Designing a minibinder for an Actinomycetes DNA-binding protein

The target is a DNA-binding protein from Actinomycetes: MLPTREQLTEHLTRLVDIRLLDPVEILLDGDDTVDVLRTVVRNRAKTWVARLLDGDEQEATMAIVRLLSTLYPGDGPFQPAADWWATPLGRVVAWRVGHPSADSVSYTVAGAMLGITRQGVHDLVNRGKLARHPDGGVVPTSVRDRLVQLEGQPGVQPEEQSKAQPEGRSKAQLEGRSKHA

The starting design is a minibinder of 63 residues: MSNYEVSDEEMEEVKRLLEEAAKKNPKFETYLDFYYENAHYPILRRQMYIAFMSYLKRDAEKS

Predicted complex (target, then binder):
């Protein structure tokens, strides 16, 4: 289930605080000079969120590259713990690109990306709903495609989808992503 | 080898492939612009390389 704009904004703001700004404040012996940057980041995070949720494939990809590189620097490809995929950012990354670095993910990781058990992943692979990678595991773009099928296509306004109900014809309007207005 | 930095040769490879792909598909022109704006930041090179090479591969397989 995708986060709301508010949930994702708060999550990204907190990630910047934890991974970048709090460390700087600590190294400066508690100097609160960075509080100005916290305000700037909170406002700018709304732009990042719009790119992630509303942008086309290229815009979302570029936002993901910037966020993962800066917030999760590491030696090599991005390989988060399985529980990262349940975070607001992890859910959006899986939905927009699948896995940013890997050509194959374990059944456990695919389950985390989809919010289901490893056994549920096995069932989906056996039914041809997810693609098995030749070297083992699951093809991450097939996980992304499954999420698009469940959550809707990128670039469809989530509030428009949810607001289709208020006209008293909401059940008739929930025919899927093609009813984008 | 596994590190933060992609070699200059690897960065030139992805640039060249983006330039060729952009002749046929405008989405790669957008990625090429991102490359020019951001490739000087070493921290962005690894994820940029991996993502763009992945999209180039998928585009070639789709045709």
């Amino acid at each position: 289930m995708l986060p709301t704009r508010e949930q994702l904004t708060e999550h990204l703001t907190r990630l910047v605080d934890i991974r970048l700004l709090d460390p700087v404040e600590i190294l400066l012996d508690g100097d609160d000079t960075v509080d100005v940057l916290r305000t700037v980041v909170r406002n700018r995070a709304k732009t990042w969120v719009a790119r992630l949720l509303d942008g086309d494939e290229q815009e979302a990809t570029m936002a993901i590259v910037r966020l993962l590189s800066t917030l999760y620097p590491g030696d090599g490809p991005f390989q988060p713990a399985a529980d990262w995929w349940a975070t607001p950012l992890g859910r959006v990354v899986a939905w927009r690109v699948g896995h940013p670095s890997a050509d194959s993910v374990s059944y456990t990781v695919a389950g985390a990306m989809l919010g289901i058990t490893r056994q549920g992943v096995h069932d989906l692979v056996n039914r041809g709903k997810l693609a098995r990678h030749p070297d083992g595991g699951v093809v991450p773009t097939s996980v992304r495609d499954r999420l698009v099928q469940l959550e809707g296509q990128p670039g469809v306004q989530p509030e428009e989808q949810s607001k289709a109900q208020p006209e008293g014809r909401s059940k008739a309007q929930l025919e899927g992503r093609s009813k984008h207005a | 080898m596994s590190n933060y930095e992609v070699s200059d040769e690897e960065m030139e490879e992805v640039k060249r492939l983006l330039e060729e792909a952009a002749k046929k598909n405008p989405k790669f022109e957008t990625y090429l612009d991102f490359y020019y704006e951001n490739a000087h930041y070493p921290i962005l090179r690894r994820q940029m390389y991996i993502a763009f090479m992945s999209y180039l591969k998928r585009d070639a397989e789709k045709s």

The site centers on a target helix bearing Gln58, Thr61, Met62, Val65, Arg66 and Ser69, with loops around Gly76 and Ser101 nearby. The binder meets it mainly with its second and third helices. Every structure and outcome described here is computed, and none is measured.

What does A51I do in the binder's third helix, where Ala51 only grazes target Thr61 and Val65? The variant is predicted to bind far better and becomes the running best. Ile51 rests against target Thr61, Val97 and Pro100, so the larger nonpolar side chain probably fills space that alanine leaves empty. Binder Lys27 also gains a salt bridge with target Glu57, and binder Gln47 a hydrogen bond to the Pro100 backbone.

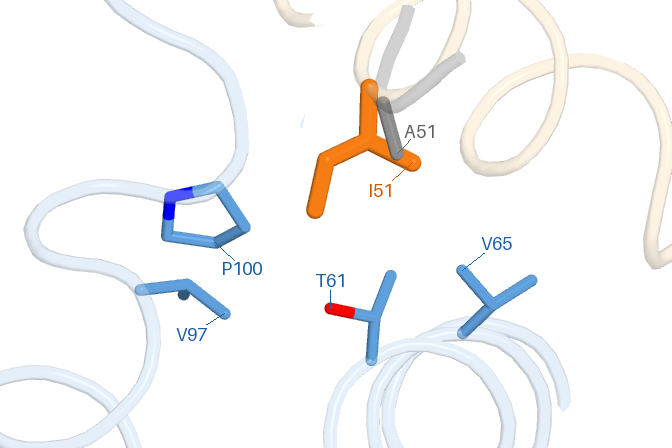
A51I, with the old side chain in gray, the new one in orange, and target Thr61, Val65, Val97 and Pro100 in blue. Dashes in these pictures mark polar contacts in a single prediction; the text goes by what most predictions agree on, which may be fewer bonds.

Next door, binder Ile50 lies against target Pro77 and Ser101. How does I50D fare? It is predicted to be neutral, and the running best stays. Asp50 hydrogen-bonds to Ser101, while binder Gln47 loses its bonds to that serine and the target's Pro100 backbone. Gains and losses may cancel.

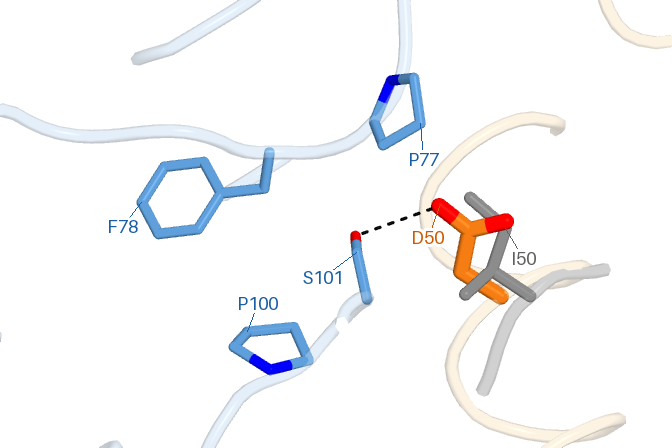
I50D beside target Pro77, Phe78, Pro100 and Ser101.

In the second helix, binder Thr30 touches target Gln58 and Met62. What follows from T30K? The variant ranks about the same and is set aside. Lys30 forms salt bridges with target Asp56 and Glu59, but binder Lys27 loses its own with target Glu57. Exchanging charge pairs seems to bring little net benefit.

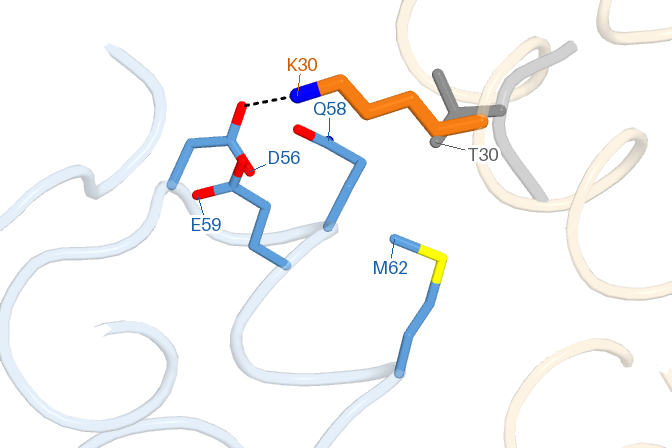
T30K with target Asp56, Gln58, Glu59 and Met62.

What happens when S2T, I43Y and Y55T come together? Binder Ser2 has no lasting target contact, Ile43 sits against target Ser69, and Tyr55 both touches and hydrogen-bonds to target Thr61. This step comes out far behind in the prediction. Tyr43 meets target Pro73, Thr2 and Thr55 hold no steady contact, and binder Gln47 loses its hydrogen bonds. Losing the tyrosine's hold on Thr61 is a plausible cause, though no substitution is tested alone.

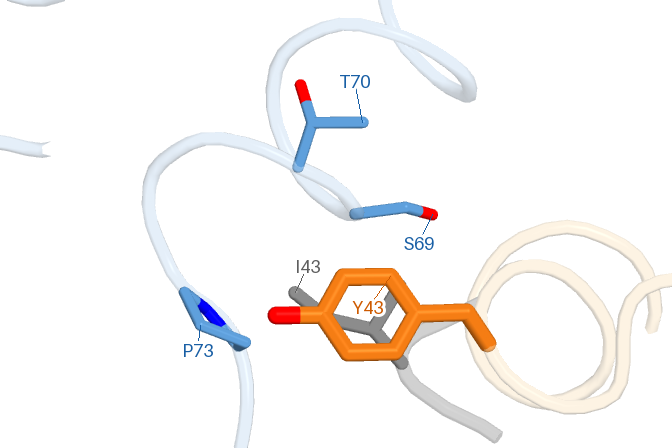
I43Y near target Ser69, Thr70 and Pro73.

Binder Glu5 sits in a loop and has no regular partner on the target. What is the effect of E5G? The ranking is essentially unchanged, so Glu5 stays. Gly5 brushes target Asp75, and binder Arg46 gains a hydrogen bond to the backbone of target Tyr72, but these adjustments apparently count for little.

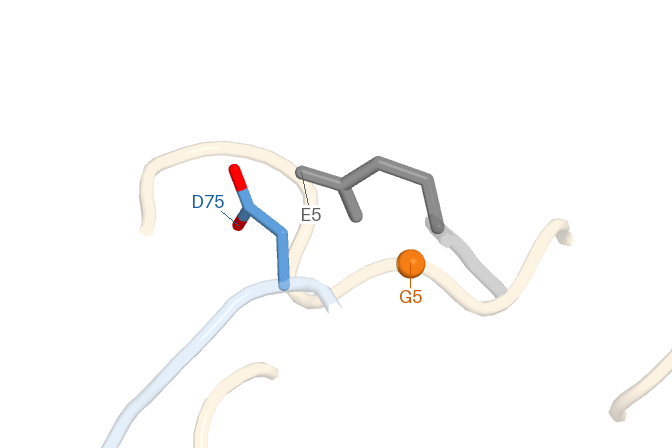
E5G next to target Asp75.

Binder Phe34, in the second helix, lies across target Met62, Val65 and Arg66. How does F34R compare? It is predicted to bind far worse, and the binder can no longer be placed reliably, leaving no new contacts to read. The ring probably suits this largely nonpolar patch, whereas arginine would bring a positive charge into it, close to Arg66.

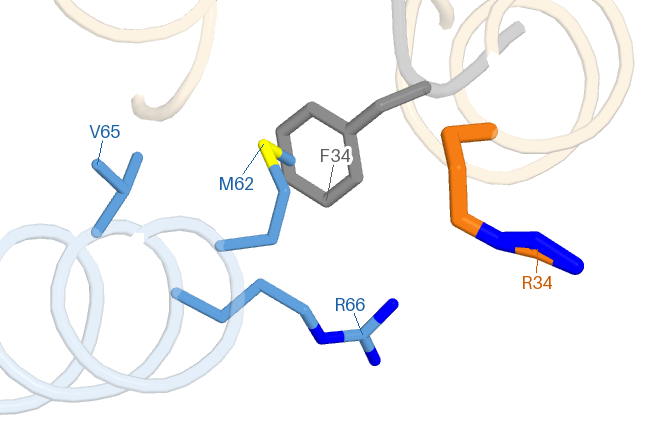
F34R with target Met62, Val65 and Arg66.

What about I43R, where the binder's third-helix isoleucine leans on target Ser69? This substitution is computed to be unfavorable, although Arg43 hydrogen-bonds to the backbone of target Ser69 and Thr70. Those bonds may not repay the cost of restraining a long charged side chain and drawing it away from water.

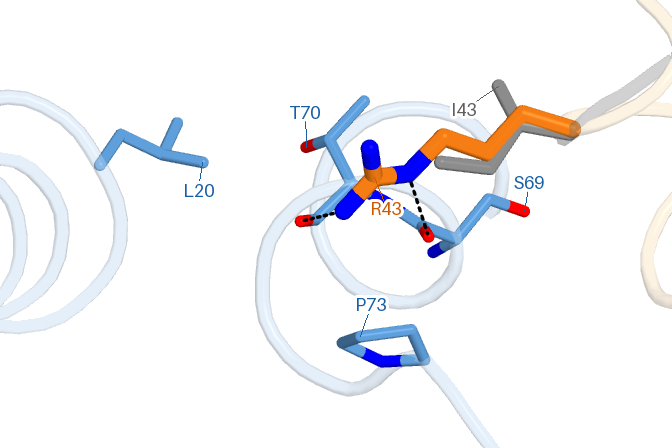
I43R among target Leu20, Ser69, Thr70 and Pro73.

Where do K27S, N38D and I43Q together leave the design? Binder Lys27 pairs with target Glu57 and touches Gln58, binder Asn38 skims target Arg66, and binder Ile43 contacts target Ser69. The variant ranks far worse. Asp38 gains a salt bridge with Arg66 and contact with target Met62, but Ser27 and Gln43 hardly reach the target. The losses may outweigh the new charge pair, though the blame cannot be divided.

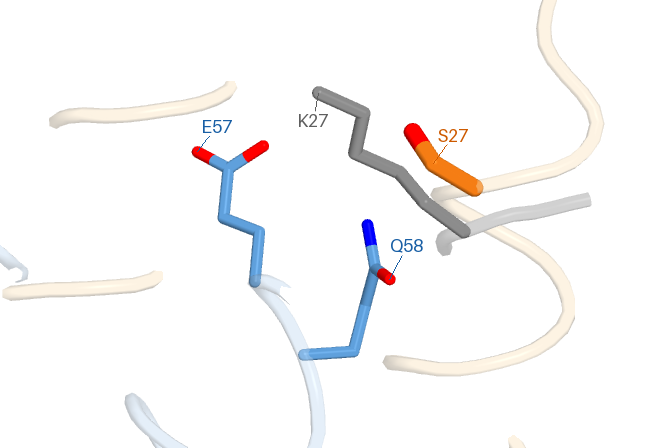
K27S beside target Glu57 and Gln58.

In the third helix, binder Gln47 touches target Val65 and hydrogen-bonds to Ser101 and the Pro100 backbone. What does Q47E change? It is predicted to be deleterious. Glu47 lies against target Val65, Leu68 and Ser69 without those bonds. Charged glutamate cannot donate a hydrogen bond as glutamine does, and its charge is probably costly beside valine and leucine.

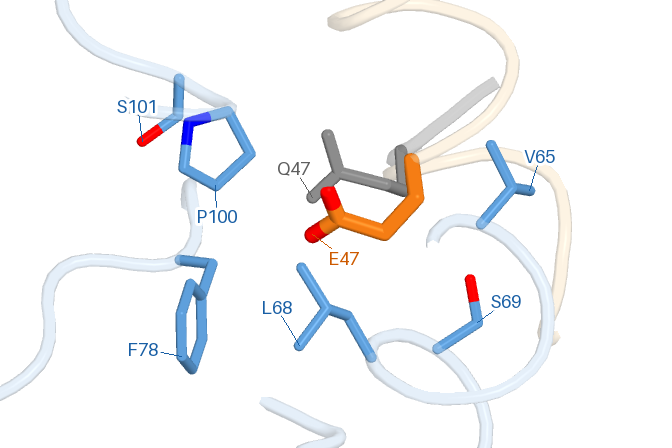
Q47E with target Val65, Leu68, Ser69, Phe78, Pro100 and Ser101.

How do R46E, Q47L and R58Q fare as a group? Binder Arg46 hydrogen-bonds to the backbone of target Asp75 and rests on Gly76, binder Gln47 has the contacts just described, and binder Arg58 touches target Thr141. The combination is computed to be strongly unfavorable, with no dependable placement of the binder. An acid near Asp75 and the removal of hydrogen bond donors could both contribute, but their effects are not separated.

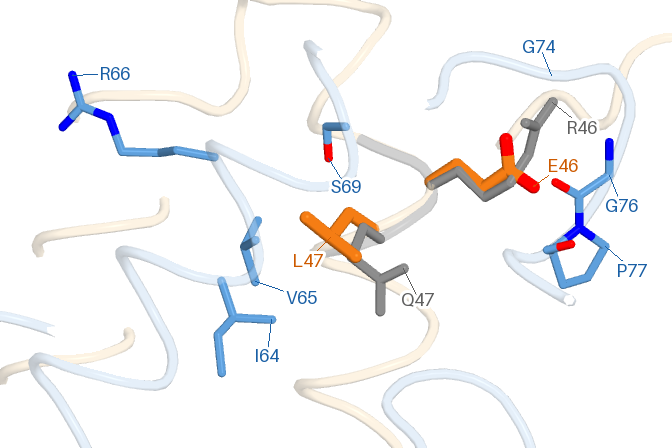
Q47L and R46E, laid onto the earlier design's pose, near target Val65, Ser69, Gly74 and Gly76.

What does R46V do alone, replacing the binder arginine that reaches target Asp75 and Gly76? The variant is predicted to bind worse. Val46 still touches Gly76, but the bond to the Asp75 backbone is gone. This target loop appears to favor a long hydrogen bond donor over a short nonpolar group.

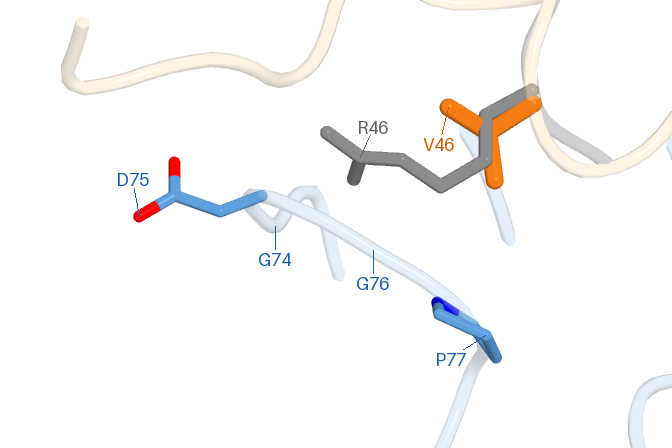
R46V beside target Gly74, Asp75, Gly76 and Pro77.

Binder Ile51 sits among target Thr61, Val97 and Pro100. What comes of I51H? It ranks far worse, even though His51 keeps those neighbors and adds target Val65. A polar, flat ring probably fits this mostly nonpolar hollow poorly, and the binder's Lys27 salt bridge and Gln47 bond to Pro100 also disappear. Touching more residues need not mean fitting better.

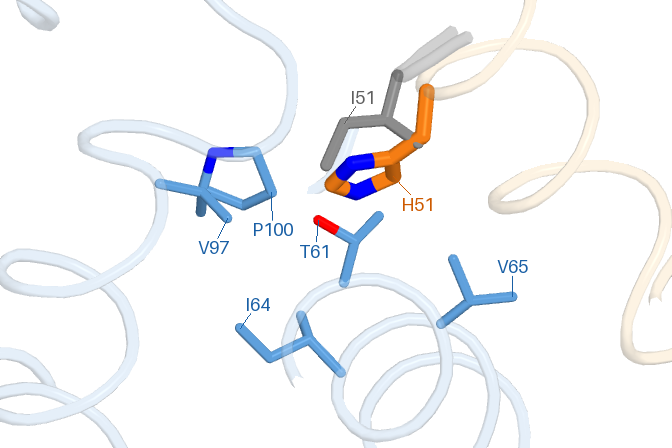
I51H among target Thr61, Ile64, Val65, Val97 and Pro100.

What if E5G, V14L and T30K are combined? Neither binder Glu5 nor first-helix Val14 keeps contact with the target, while Thr30 touches target Gln58 and Met62. This step comes out ahead in the prediction, and all three substitutions enter the running best. Lys30 keeps both neighbors and pairs with target Asp56, Gly5 grazes target Asp75, and Leu14 stays off the interface. Binder Arg46 gains contact with target Phe78 and a bond to the Tyr72 backbone. Since E5G and T30K are each neutral alone, the gain may come from V14L or from the combination, and the contacts do not settle which.

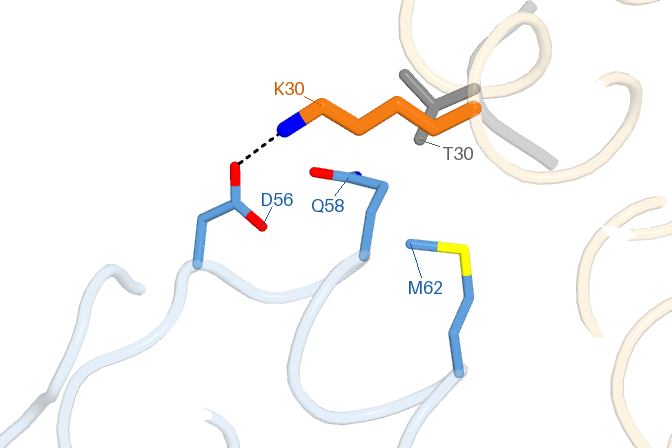
T30K with target Asp56, Gln58 and Met62.

How does this running best respond to F34V, L44Q and Q47I? Binder Phe34 covers target Met62, Val65 and Arg66, binder Leu44 lightly brushes the same helix, and binder Gln47 touches Val65 and bonds to the target's Pro100 backbone. The variant is predicted to bind far worse, and its position on the target is uncertain. Losing the Phe34 ring is a likely contributor, given F34R, but the other substitutions may share the responsibility.

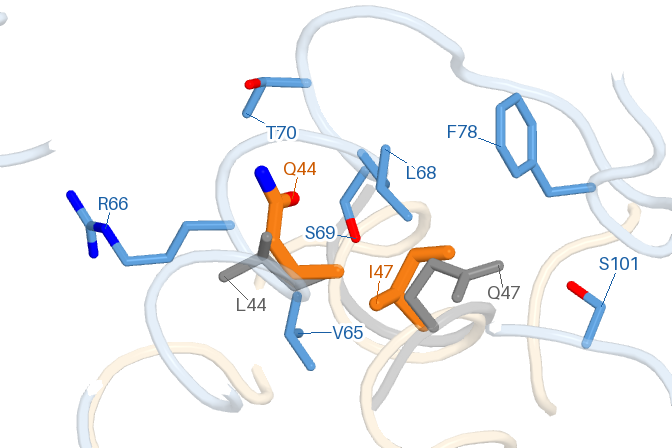
Q47I and L44Q, laid onto the earlier design's pose, near target Val65, Arg66, Leu68 and Ser69.

And Q47M alone, at the binder glutamine that links target Val65 and Pro100? It is predicted to be neutral, so Gln47 remains. Met47 gives up the hydrogen bond but nestles against target Val65, Leu68, Ser69, Phe78 and Pro100. Broader packing seems to compensate, which suggests that glutamate's difficulty here lies more in its charge than in lost bonds.

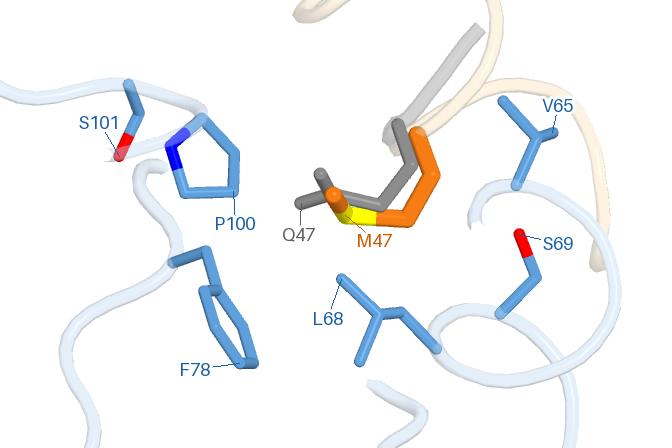
Q47M among target Val65, Leu68, Ser69, Phe78, Pro100 and Ser101.

Binder Ile50 still touches target Pro77 and Ser101. What does I50D do in the present design? It ranks better and is carried forward. Asp50 keeps contact with Ser101, and binder Gln47 gains target Leu68 and Ser69. Binder Arg46 now bonds to the backbone of target Asp75 in place of Tyr72 and Gly76, and leaves Phe78. The same substitution is neutral earlier, so its value appears to depend on the rest of the binder, and the aspartate's own contacts do not explain the gain.

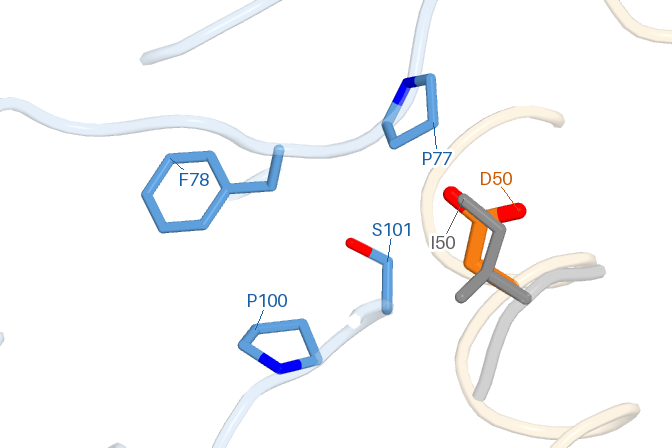
I50D with target Pro77, Phe78, Pro100 and Ser101.

The overall best carries E5G, V14L, T30K, I50D and A51I, has a confidently modelled interface, and is predicted to bind far better than the start: MSNYGVSDEEMEELKRLLEEAAKKNPKFEKYLDFYYENAHYPILRRQMYDIFMSYLKRDAEKS

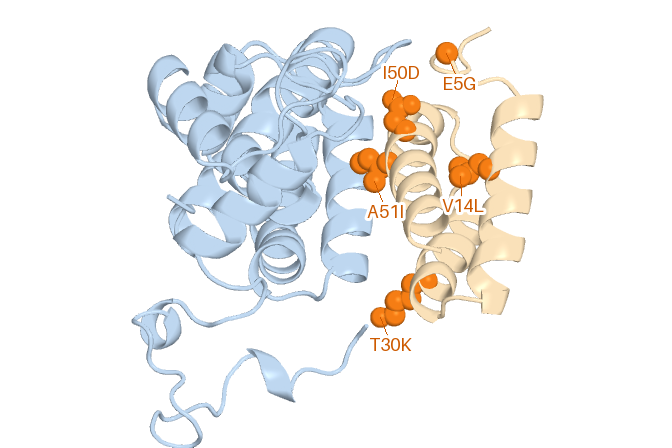
The whole final complex, with the target pale blue, the binder pale orange, and side chains that differ from the start as orange spheres.

For this target, the predictions favor a binder that covers Thr61, Met62 and Val65 with nonpolar and aromatic side chains. The clearest preferences are for isoleucine at binder position 51, reaching toward target Pro100, and phenylalanine at binder position 34. Binder Tyr31 and Tyr55 complete this surface, although neither is tested alone.

Around that core, the predictions favor a long hydrogen bond donor such as arginine at binder position 46, an uncharged, flexible glutamine or methionine at 47, and isoleucine over arginine at 43. Binder Lys30 and Asp50 are favored only in the company of other substitutions. The predictions argue against alanine or histidine at 51, arginine at 34, glutamate at 47 and a short nonpolar side chain at 46, and against trading established contacts for a new salt bridge or hydrogen bond.